A nanobody against bacterial uridine kinase

The target was a bacterial uridine kinase, the salvage enzyme that phosphorylates uridine.

Target sequence: MKTSRPLVIGLAGGTGSGKTTVARALLRSAGEGNAVLLPQDAYYREQADLPFEARELTNYDEPSAFDTELLVRHVDQLLSGEAVERPVYDFAQHNRAPDTVLTPSAPVVIVEGILVLHDVALRERMRLKVFVDAPPDERFIRRLERDVNERGRSAQSVIAQYRRTVKPMHDLFIEPTKQHADLILPEGGSNRVALEVLTSYVDSFLRARAEAARAKAEA

Starting nanobody: EVQLVESGGGLVQPGGSLRLSCAASGRTDEILAMAWYRQAPGKGRELVAGINLFDTTDYADSVKGRFTISRDNAKNTLYLQMNSLRPEDTAVYYCVADNGFYETLHIGLNSPSVYWGQGTLVTVSS

A model of the two together, with the target as the first chain:
């Protein structure tokens, strides 16, 4: 296992799949200062030159909505040991916020998002590609319950939207990227054994890196 | 889907103390960081204090030394101990949980990864 370069992990899956639970487990396992997270949804393109009405029409589900060039550049900077000013996105304004988050380099870099496995350049930087999957029936039931109980929608309206847009967009853009994964985690973030395998992989990398650094200092 | 319920706000005299609590429920295993924000009348929301996954804390300069953020992971409860209160601390205080930005707490306020409580009013007046 090559330990002189940061370990880049791509973490994909649909909304509600449990990606954040997996990312949290990896961050906890690595320890403070040993991993950083680049959420893809922070990297939507800046739209400052469009009026608000035009920005409201943004299709956030298509790959071209992401500033992938910037995300790839930030991964390369982190790989070279440089800190990055990670963007922040404001969904109420449908635009990039003026704030940034200073993100230092770390031995482990997690790139997390629904379409992180779509782009070839981004995938080529990843040593490990993970697709966090949840059963489609459970994802649909959770969406239905949320929209009916919390958003005042009829079940018929939710079903119609799912069939018309939600499922086709997922099938068109998100599901095909599963073929690029090295690992598929069924049951999302609740798959305890799969999480232990992933965290053990990260632990092994960090231990080998620390051992290599220690051996070099003693020579 | 994280739910946050603040309590402990009220009216207090300058120099007094107040302790805010925020009970978290739901998908709390997805929370990477928690924070207190505040919004004074006619102003934007500003960060007061934050705590990350590793219990590392950060404070706005205006409250450093007077306020202490802490949490009880067993109870999924975030606290803000506010001492030596000043009239300029008057604001609605919001509990915030974030599952996308754990290194710093300067976040996109309307991101789906950020959950907000309803707020609790703190008034510092004689």
């Amino acid at each position: 296992m090559k330990t002189s370069r940061p370990l880049v992990i791509g973490l994909a899956g649909g909304t509600g799949s449990g990606k954040t639970t997996v990312a949290r487990a990896l961050l906890r396992s690595a320890g403070e200062g040993n991993a950083v997270l680049l959420p893809q949804d922070a990297y939507y393109r800046e739209q400052a030159d469009l009026p608000f009405e035009a920005r409201e029409l943004t299709n956030y589900d298509e790959p071209s909505a992401f500033d992938t060039e910037l995300l790839v550049r930030h991964v390369d900077q982190l790989l070279s040991g440089e800190a990055v000013e990670r963007p922040v996105y404001d969904f109420a304004q449908h635009n990039r916020a003026p704030d940034t988050v200073l993100t230092p380099s770390a031995p482990v870099v997690i790139v997390e998002g629904i379409l992180v496995l779509h782009d070839v350049a981004l995938r080529e930087r990843m040593r490990l590609k993970v697709f966090v999957d949840a059963p489609p029936d459970e994802r649909f039931i959770r969406r239905l319950e949320r929209d009916v109980n919390e958003r005042g929608r009829s079940a018929q309206s939710v079903i119609a939207q799912y069939r018309r847009t939600v499922k086709p967009m997922h099938d068109l853009f998100i599901e095909p990227t599963k073929q690029h994964a090295d690992l598929i985690l069924p049951e999302g973030g609740s798959n305890r054994v799969a999480l232990e395998v992933l965290t053990s992989y990260v632990d092994s990398f960090l231990r080998a890196r620390a051992e290599a650094a220690r051996a070099k200092a003693e020579a | 889907e994280v739910q946050l319920v603040e309590s402990g706000g009220g009216l207090v005299q300058p120099g007094g103390s107040l302790r805010l609590s925020c009970a978290a429920s739901g998908r709390t295993d997805e929370i990477l960081a928690m924070a207190w924000y505040r919004q004074a009348p006619g102003k934007g929301r500003e960060l007061v204090a934050g705590i990350n996954l590793f219990d590392t804390t950060d404070y706005a300069d205006s409250v450093k030394g007077r306020f202490t953020i802490s949490r009880d992971n067993a109870k999924n409860t975030l606290y803000l101990q506010m001492n030596s209160l000043r009239p300029e601390d008057t604001a609605v205080y919001y509990c915030v949980a974030d599952n996308g930005f754990y290194e710093t707490l300067h976040i996109g306020l309307n991101s789906p990864s950020v959950y907000w409580g309803q707020g609790t009013l703190v008034t510092v007046s004689s």

The site on the kinase spanned a helix bearing Thr20, Arg24, Leu27 and Arg28, the following loop at Gly31 and Glu32, and nearby strands and loops, with another helical patch around Glu150. The nanobody's CDR1 and CDR2 lay along the first helix and its loop, while CDR3 reached across the strands to target Phe91. Numbering is sequential along each chain and follows no antibody scheme. All structures and effects reported here were computed by a predictive model, not measured.

1. The mutation N110G, in CDR3, was predicted to diminish binding relative to the starting design. Asn110 had hydrogen-bonded to target Asp90 and rested against target Ala92. Glycine removes that side chain and loosens the backbone, either of which may have hurt, but the variant could not be placed reliably.

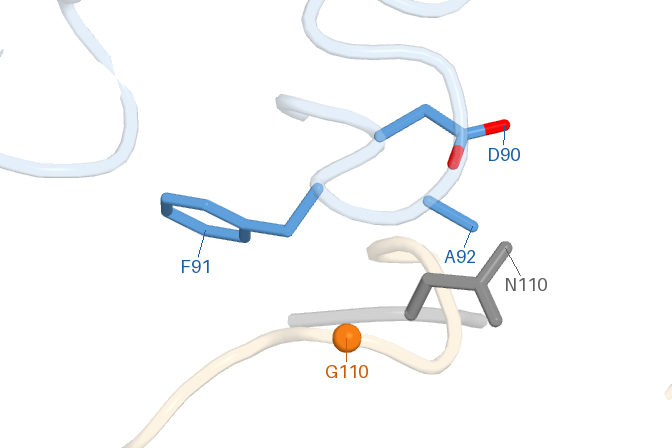
N110G beside target Asp90, Phe91 and Ala92, with the old side chain in gray, the new one in orange and target residues in blue. Dashes in these pictures mark polar contacts in a single prediction; the text goes by what most predictions agree on, which may be fewer bonds.

2. N99T, also in CDR3, was predicted to boost binding, and this variant became the best design so far. Asn99 had packed against target Thr20, which the threonine only grazed, and binder Leu53 lost contact with target Arg24. These contacts do not explain the gain, though the branched threonine may have steadied the loop.

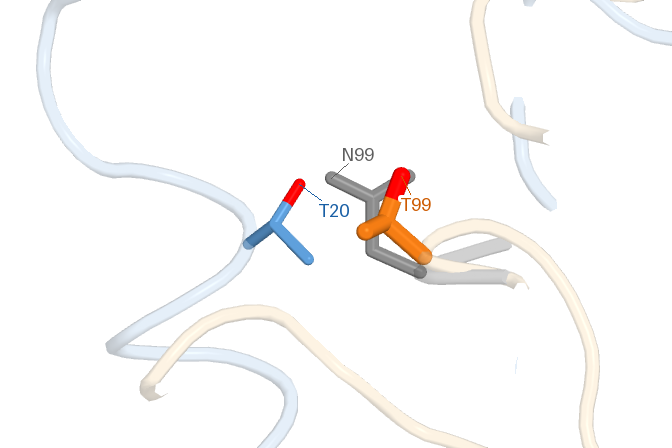
N99T beside target Thr20.

3. With Thr99 carried forward, the CDR3 mutation L109I left predicted binding essentially unchanged and was not kept. Leucine had leaned on target Val88, and isoleucine did the same while also reaching target Asp90. The two hydrophobic isomers seemed interchangeable here.

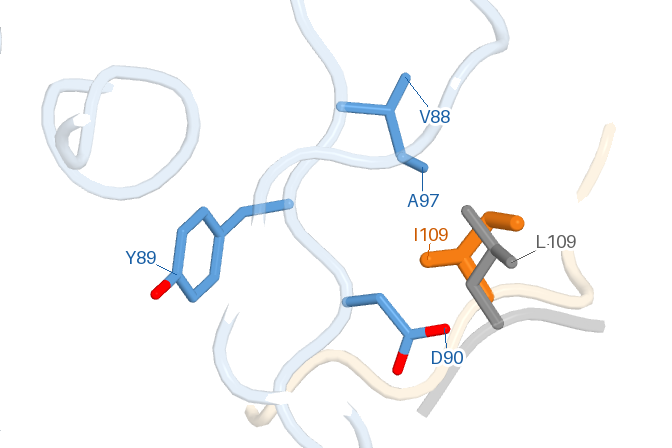
L109I near target Val88, Tyr89, Asp90 and Ala97.

4. In CDR2, F54L was predicted to diminish binding sharply. The Phe54 ring had covered target Leu27, Gly31 and Glu32, where the helix runs into a loop, and with leucine no dependable pose emerged. A glycine leaves the target's backbone exposed, and a flat ring probably covered that surface better than a branched side chain could.

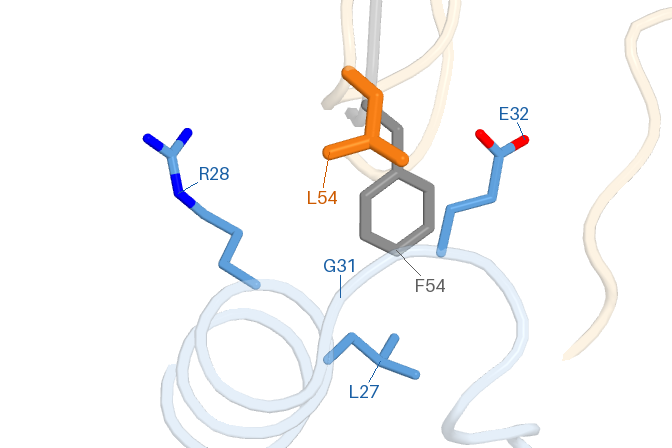
F54L, laid onto the earlier design's pose, with target Leu27, Arg28, Gly31 and Glu32.

5. H106L, in CDR3, greatly diminished predicted binding. His106 had sat against target Val88 and Asp99, one nonpolar and one acidic. Leucine might suit the valine but offers the carboxylate no polar partner, a tentative explanation since the variant's placement was uncertain.

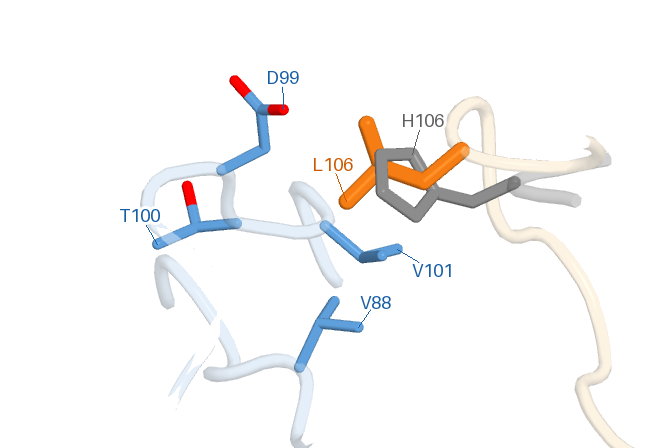
H106L near target Val88, Asp99, Thr100 and Val101.

6. The CDR3 mutations E103Y and H106V together were predicted to diminish binding severely. Binder Glu103 had no consistent partner at this stage, whereas His106 contacted target Val88 and Asp99. Losing the histidine again was a plausible cause, but without a reliable pose or a separate test, the tyrosine could not be cleared.

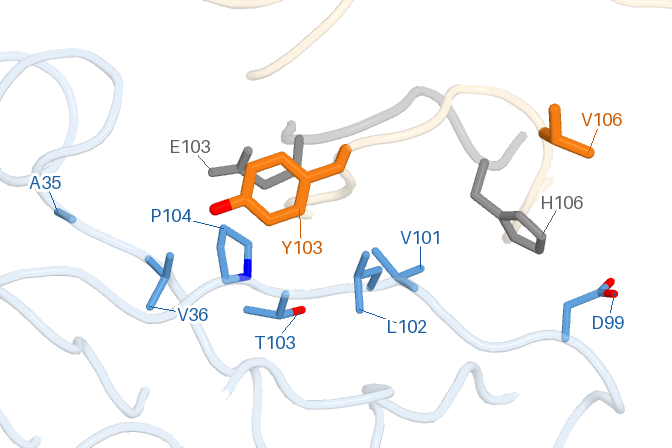
E103Y and H106V with target Ala35, Val36, Asp99 and Val101 through Pro104.

7. Pairing L53Y with T56E in CDR2 was predicted to diminish binding by a wide margin. Leu53 had nestled against target Leu27 and Arg28, and Thr56 had hydrogen-bonded to target Glu32. Tyrosine may have crowded the helix, and glutamate would have set one negative charge beside another. The modelled complex was too uncertain to show either effect.

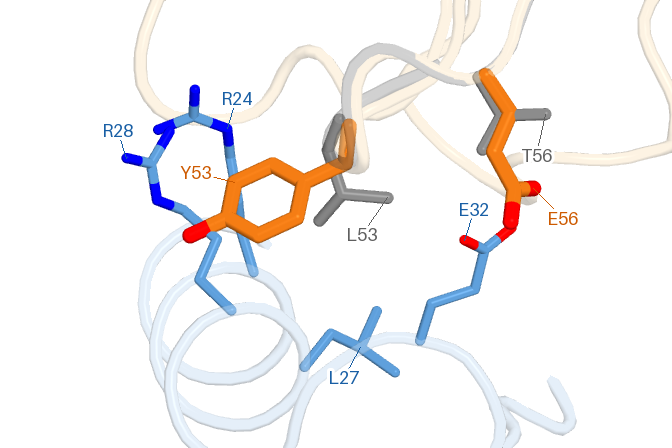
L53Y and T56E, laid onto the earlier design's pose, with target Arg24, Leu27, Arg28 and Glu32.

8. A variant with A33Y in CDR1 and G108V in CDR3 was predicted to diminish binding. Binder position 33 made no lasting contact as either residue. Val108 only brushed target Val88, while its neighbor Leu109 lost its packing there. The added bulk may have displaced a useful contact, though neither mutation was tested alone.

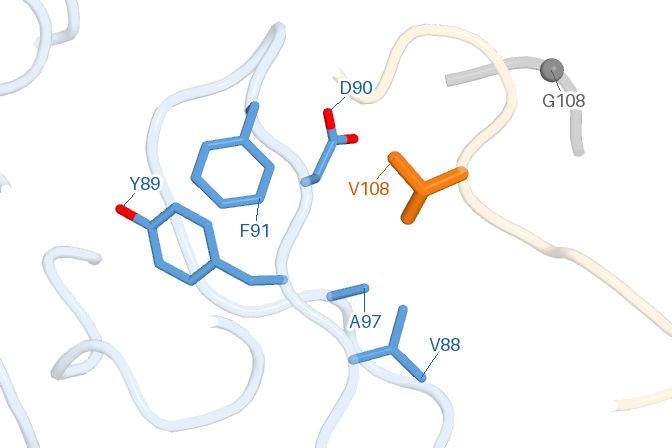
G108V, with the old binder laid onto the new pose, near target Val88 through Phe91 and Ala97.

9. E30Q with L32F, both in CDR1, strongly diminished predicted binding. Glu30 had lain against target Thr20 and Thr21, and Leu32 against target Arg24. The variant had no trustworthy pose. A rigid ring may have fitted poorly beside the helix, or the lost negative charge may have mattered near the arginine.

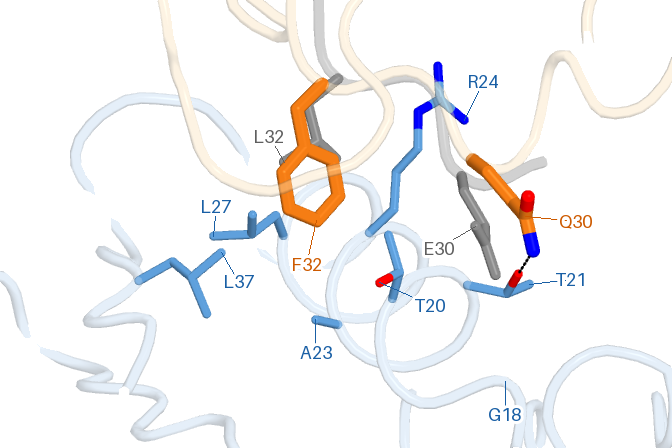
E30Q and L32F near target Thr20, Thr21, Arg24, Leu27 and Leu37.

10. Y115P, at the end of CDR3, was predicted to diminish binding steeply. Tyr115 had rested on target Glu150. Proline removes both the ring and the backbone NH, so it may have cost that contact and distorted the base of the loop, although the resulting arrangement was unclear.

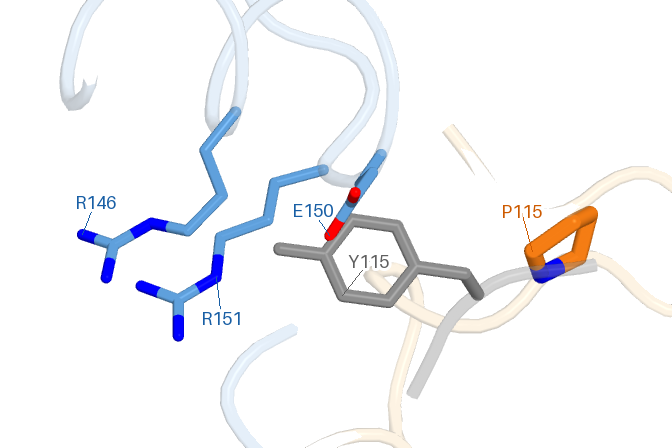
Y115P near target Arg146, Glu150 and Arg151.

11. G100Q, in CDR3, made no appreciable difference to predicted binding and was not retained. Glycine had skimmed target Leu37 and Pro39, whereas glutamine packed against Pro39 and hydrogen-bonded to target Asp41. Binder Thr56 also gained packing on target Glu32, but binder Glu30, Leu109 and Asn110 lost theirs on target Thr21, Val88 and Ala92, respectively. The gains and losses apparently cancelled.

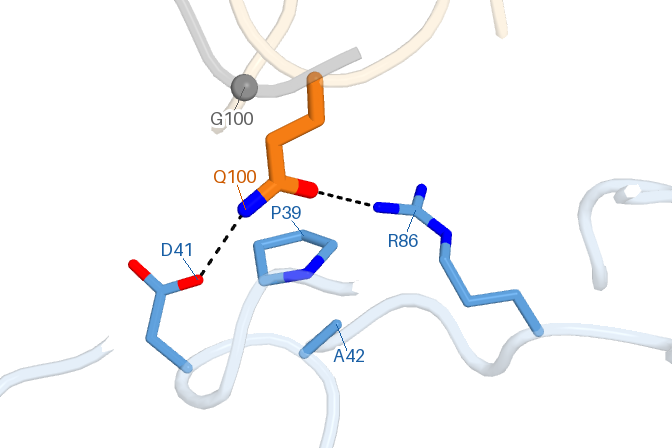
G100Q with target Pro39, Asp41, Ala42 and Arg86.

12. F54W, in CDR2, was predicted to boost binding and joined Thr99 in the best design so far. Tryptophan kept the packing against target Leu27, Gly31 and Glu32 and added a hydrogen bond to the Leu27 backbone, while binder Asn52 regained a hydrogen bond to target Glu32. The indole probably suited this spot because it combines a broad face with an NH for a free carbonyl near the helix end.

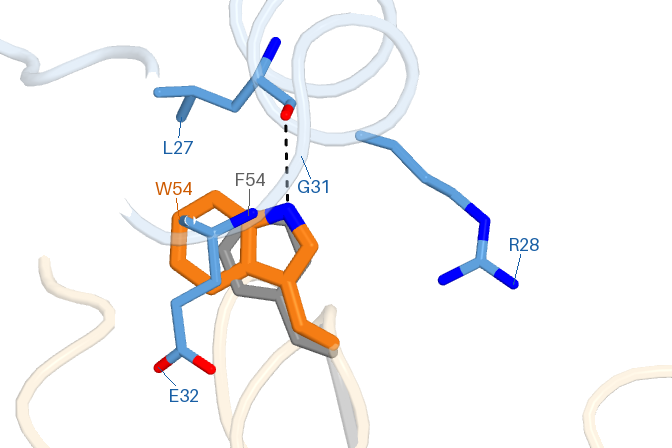
F54W with target Leu27, Arg28, Gly31 and Glu32.

13. The CDR3 mutation E103P was predicted to diminish binding heavily. In the Trp54 design, Glu103 formed a salt bridge with target Arg86 and touched target Val101, but proline found no stable partner. The nanobody shifted, gaining contacts with target Arg86 and Asp90 through its Gly100 and Pro112, while its Arg27 and Leu53 lost hydrogen bonds to target Thr21 and Arg28. Losing the salt bridge and loosening the hold on the helix likely outweighed those gains.

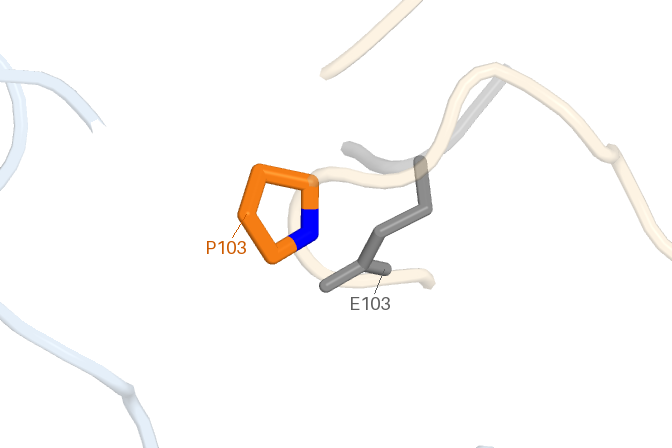
E103P, with the old binder laid onto the new pose and no target residue close enough to be drawn.

14. L32M in CDR1, combined with E103P, was predicted to boost binding, and both mutations entered the best design so far. Met32 kept leucine's contact with target Arg24 and also reached target Leu27. In a shifted pose, Pro103 lacked the salt bridge but settled against target Thr103 and Pro104. Binder Phe101 moved from target Arg86 to Leu27 and Val36, as binder Tyr102 left Leu27. Since E103P alone had fared badly, methionine made the difference in that background, perhaps by flexing into a fit that let CDR3 settle on nonpolar surface. It was never tested without the proline.

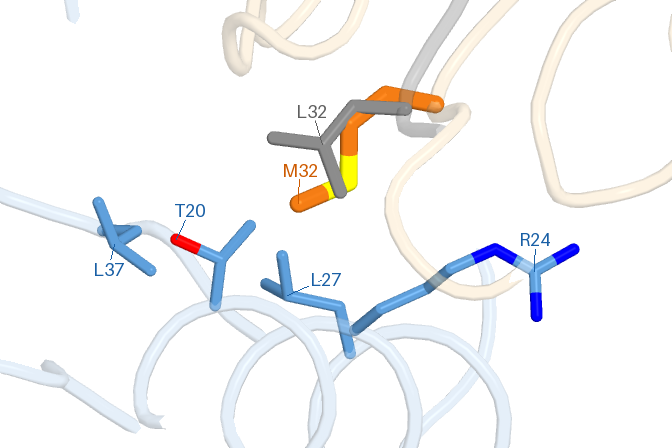
L32M with target Thr20, Arg24, Leu27 and Leu37.

15. The reversion W54F was predicted to diminish binding drastically. Phenylalanine still covered target Leu27, Arg28, Gly31 and Glu32 but could not hydrogen-bond to the Leu27 backbone. The pose moved, and although binder Asn110 engaged target Asp90, binder Leu53, Tyr102 and Pro103 came away from target Leu27, Val101 and Thr103, respectively. This suggested that the indole helped position the whole interface.

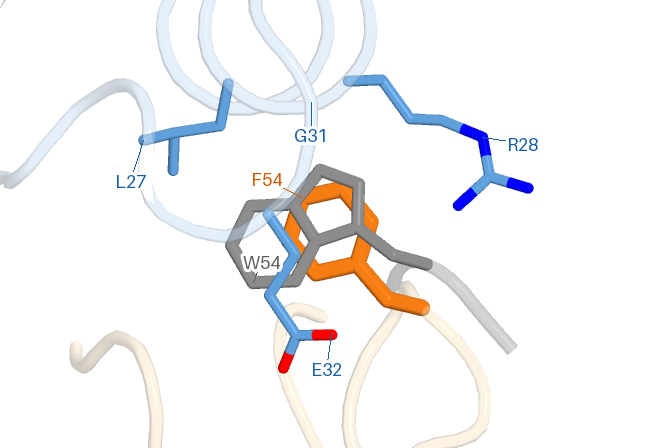
W54F with target Leu27, Arg28, Gly31 and Glu32.

16. E30L in CDR1 with Y115K in CDR3 greatly diminished predicted binding. As the nanobody shifted, its residue 30 traded target Thr20 for packing and a backbone hydrogen bond with target Arg24, and its Asp29 and Leu53 lost packing on that helix. Tyr115 had both packed against and hydrogen-bonded to target Glu150, yet lysine made no persistent contact despite its complementary charge. Either mutation could have been responsible.

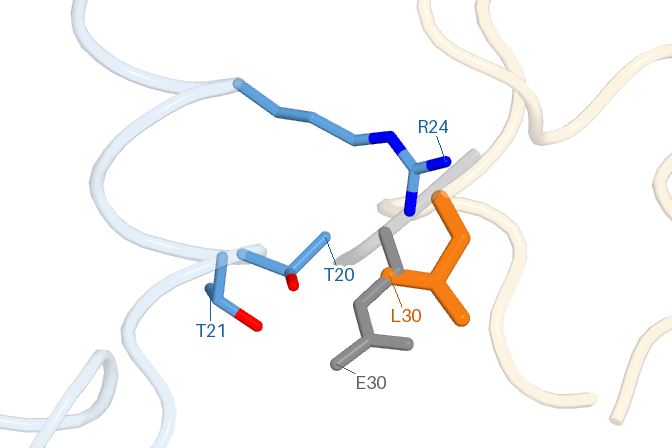
E30L with target Thr20, Thr21 and Arg24.

The best design overall was variant 14, carrying L32M, F54W, N99T and E103P. It was predicted to bind far better than the starting nanobody, with moderate confidence in the modelled interface.

Final sequence: EVQLVESGGGLVQPGGSLRLSCAASGRTDEIMAMAWYRQAPGKGRELVAGINLWDTTDYADSVKGRFTISRDNAKNTLYLQMNSLRPEDTAVYYCVADTGFYPTLHIGLNSPSVYWGQGTLVTVSS

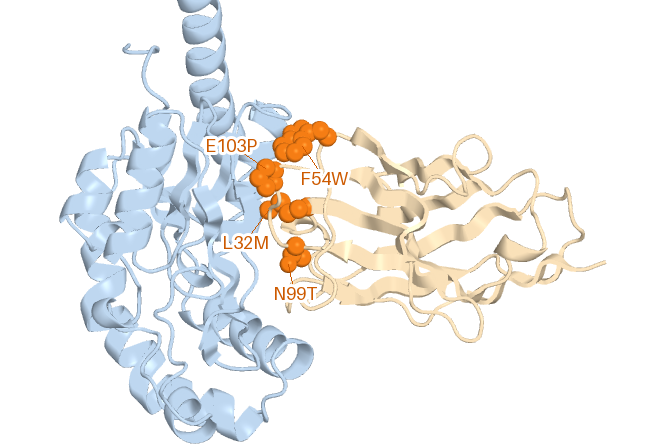
The whole final complex, with the target in pale blue, the binder in pale orange and side chains that differ from the start as orange spheres.

For this target, the predictions favored a hydrophobic cluster around its Leu27, supplied by binder Met32, Leu53, Trp54 and Phe101. The clearest preference was at binder position 54, for a broad aromatic side chain able to donate a hydrogen bond. Threonine was preferred to asparagine at 99, and proline at 103 was favored only alongside the flexible methionine at 32. Around this core, polar binder residues made hydrogen bonds: Arg27 and Asp29 to target Thr21, Asn52 and Thr56 to target Glu32, and Tyr115 to target Glu150.

The predictions argued against shrinking binder residue 54, replacing His106 with an aliphatic residue, or putting glycine at 110 or proline at 115. Mutations at binder positions 30, 33, 53, 56 and 108 were tried only in pairs, so the case against each is weaker. Extra contacts at 100 and 109 brought no predicted benefit, so a new contact is best judged together with its effect on the rest of the interface.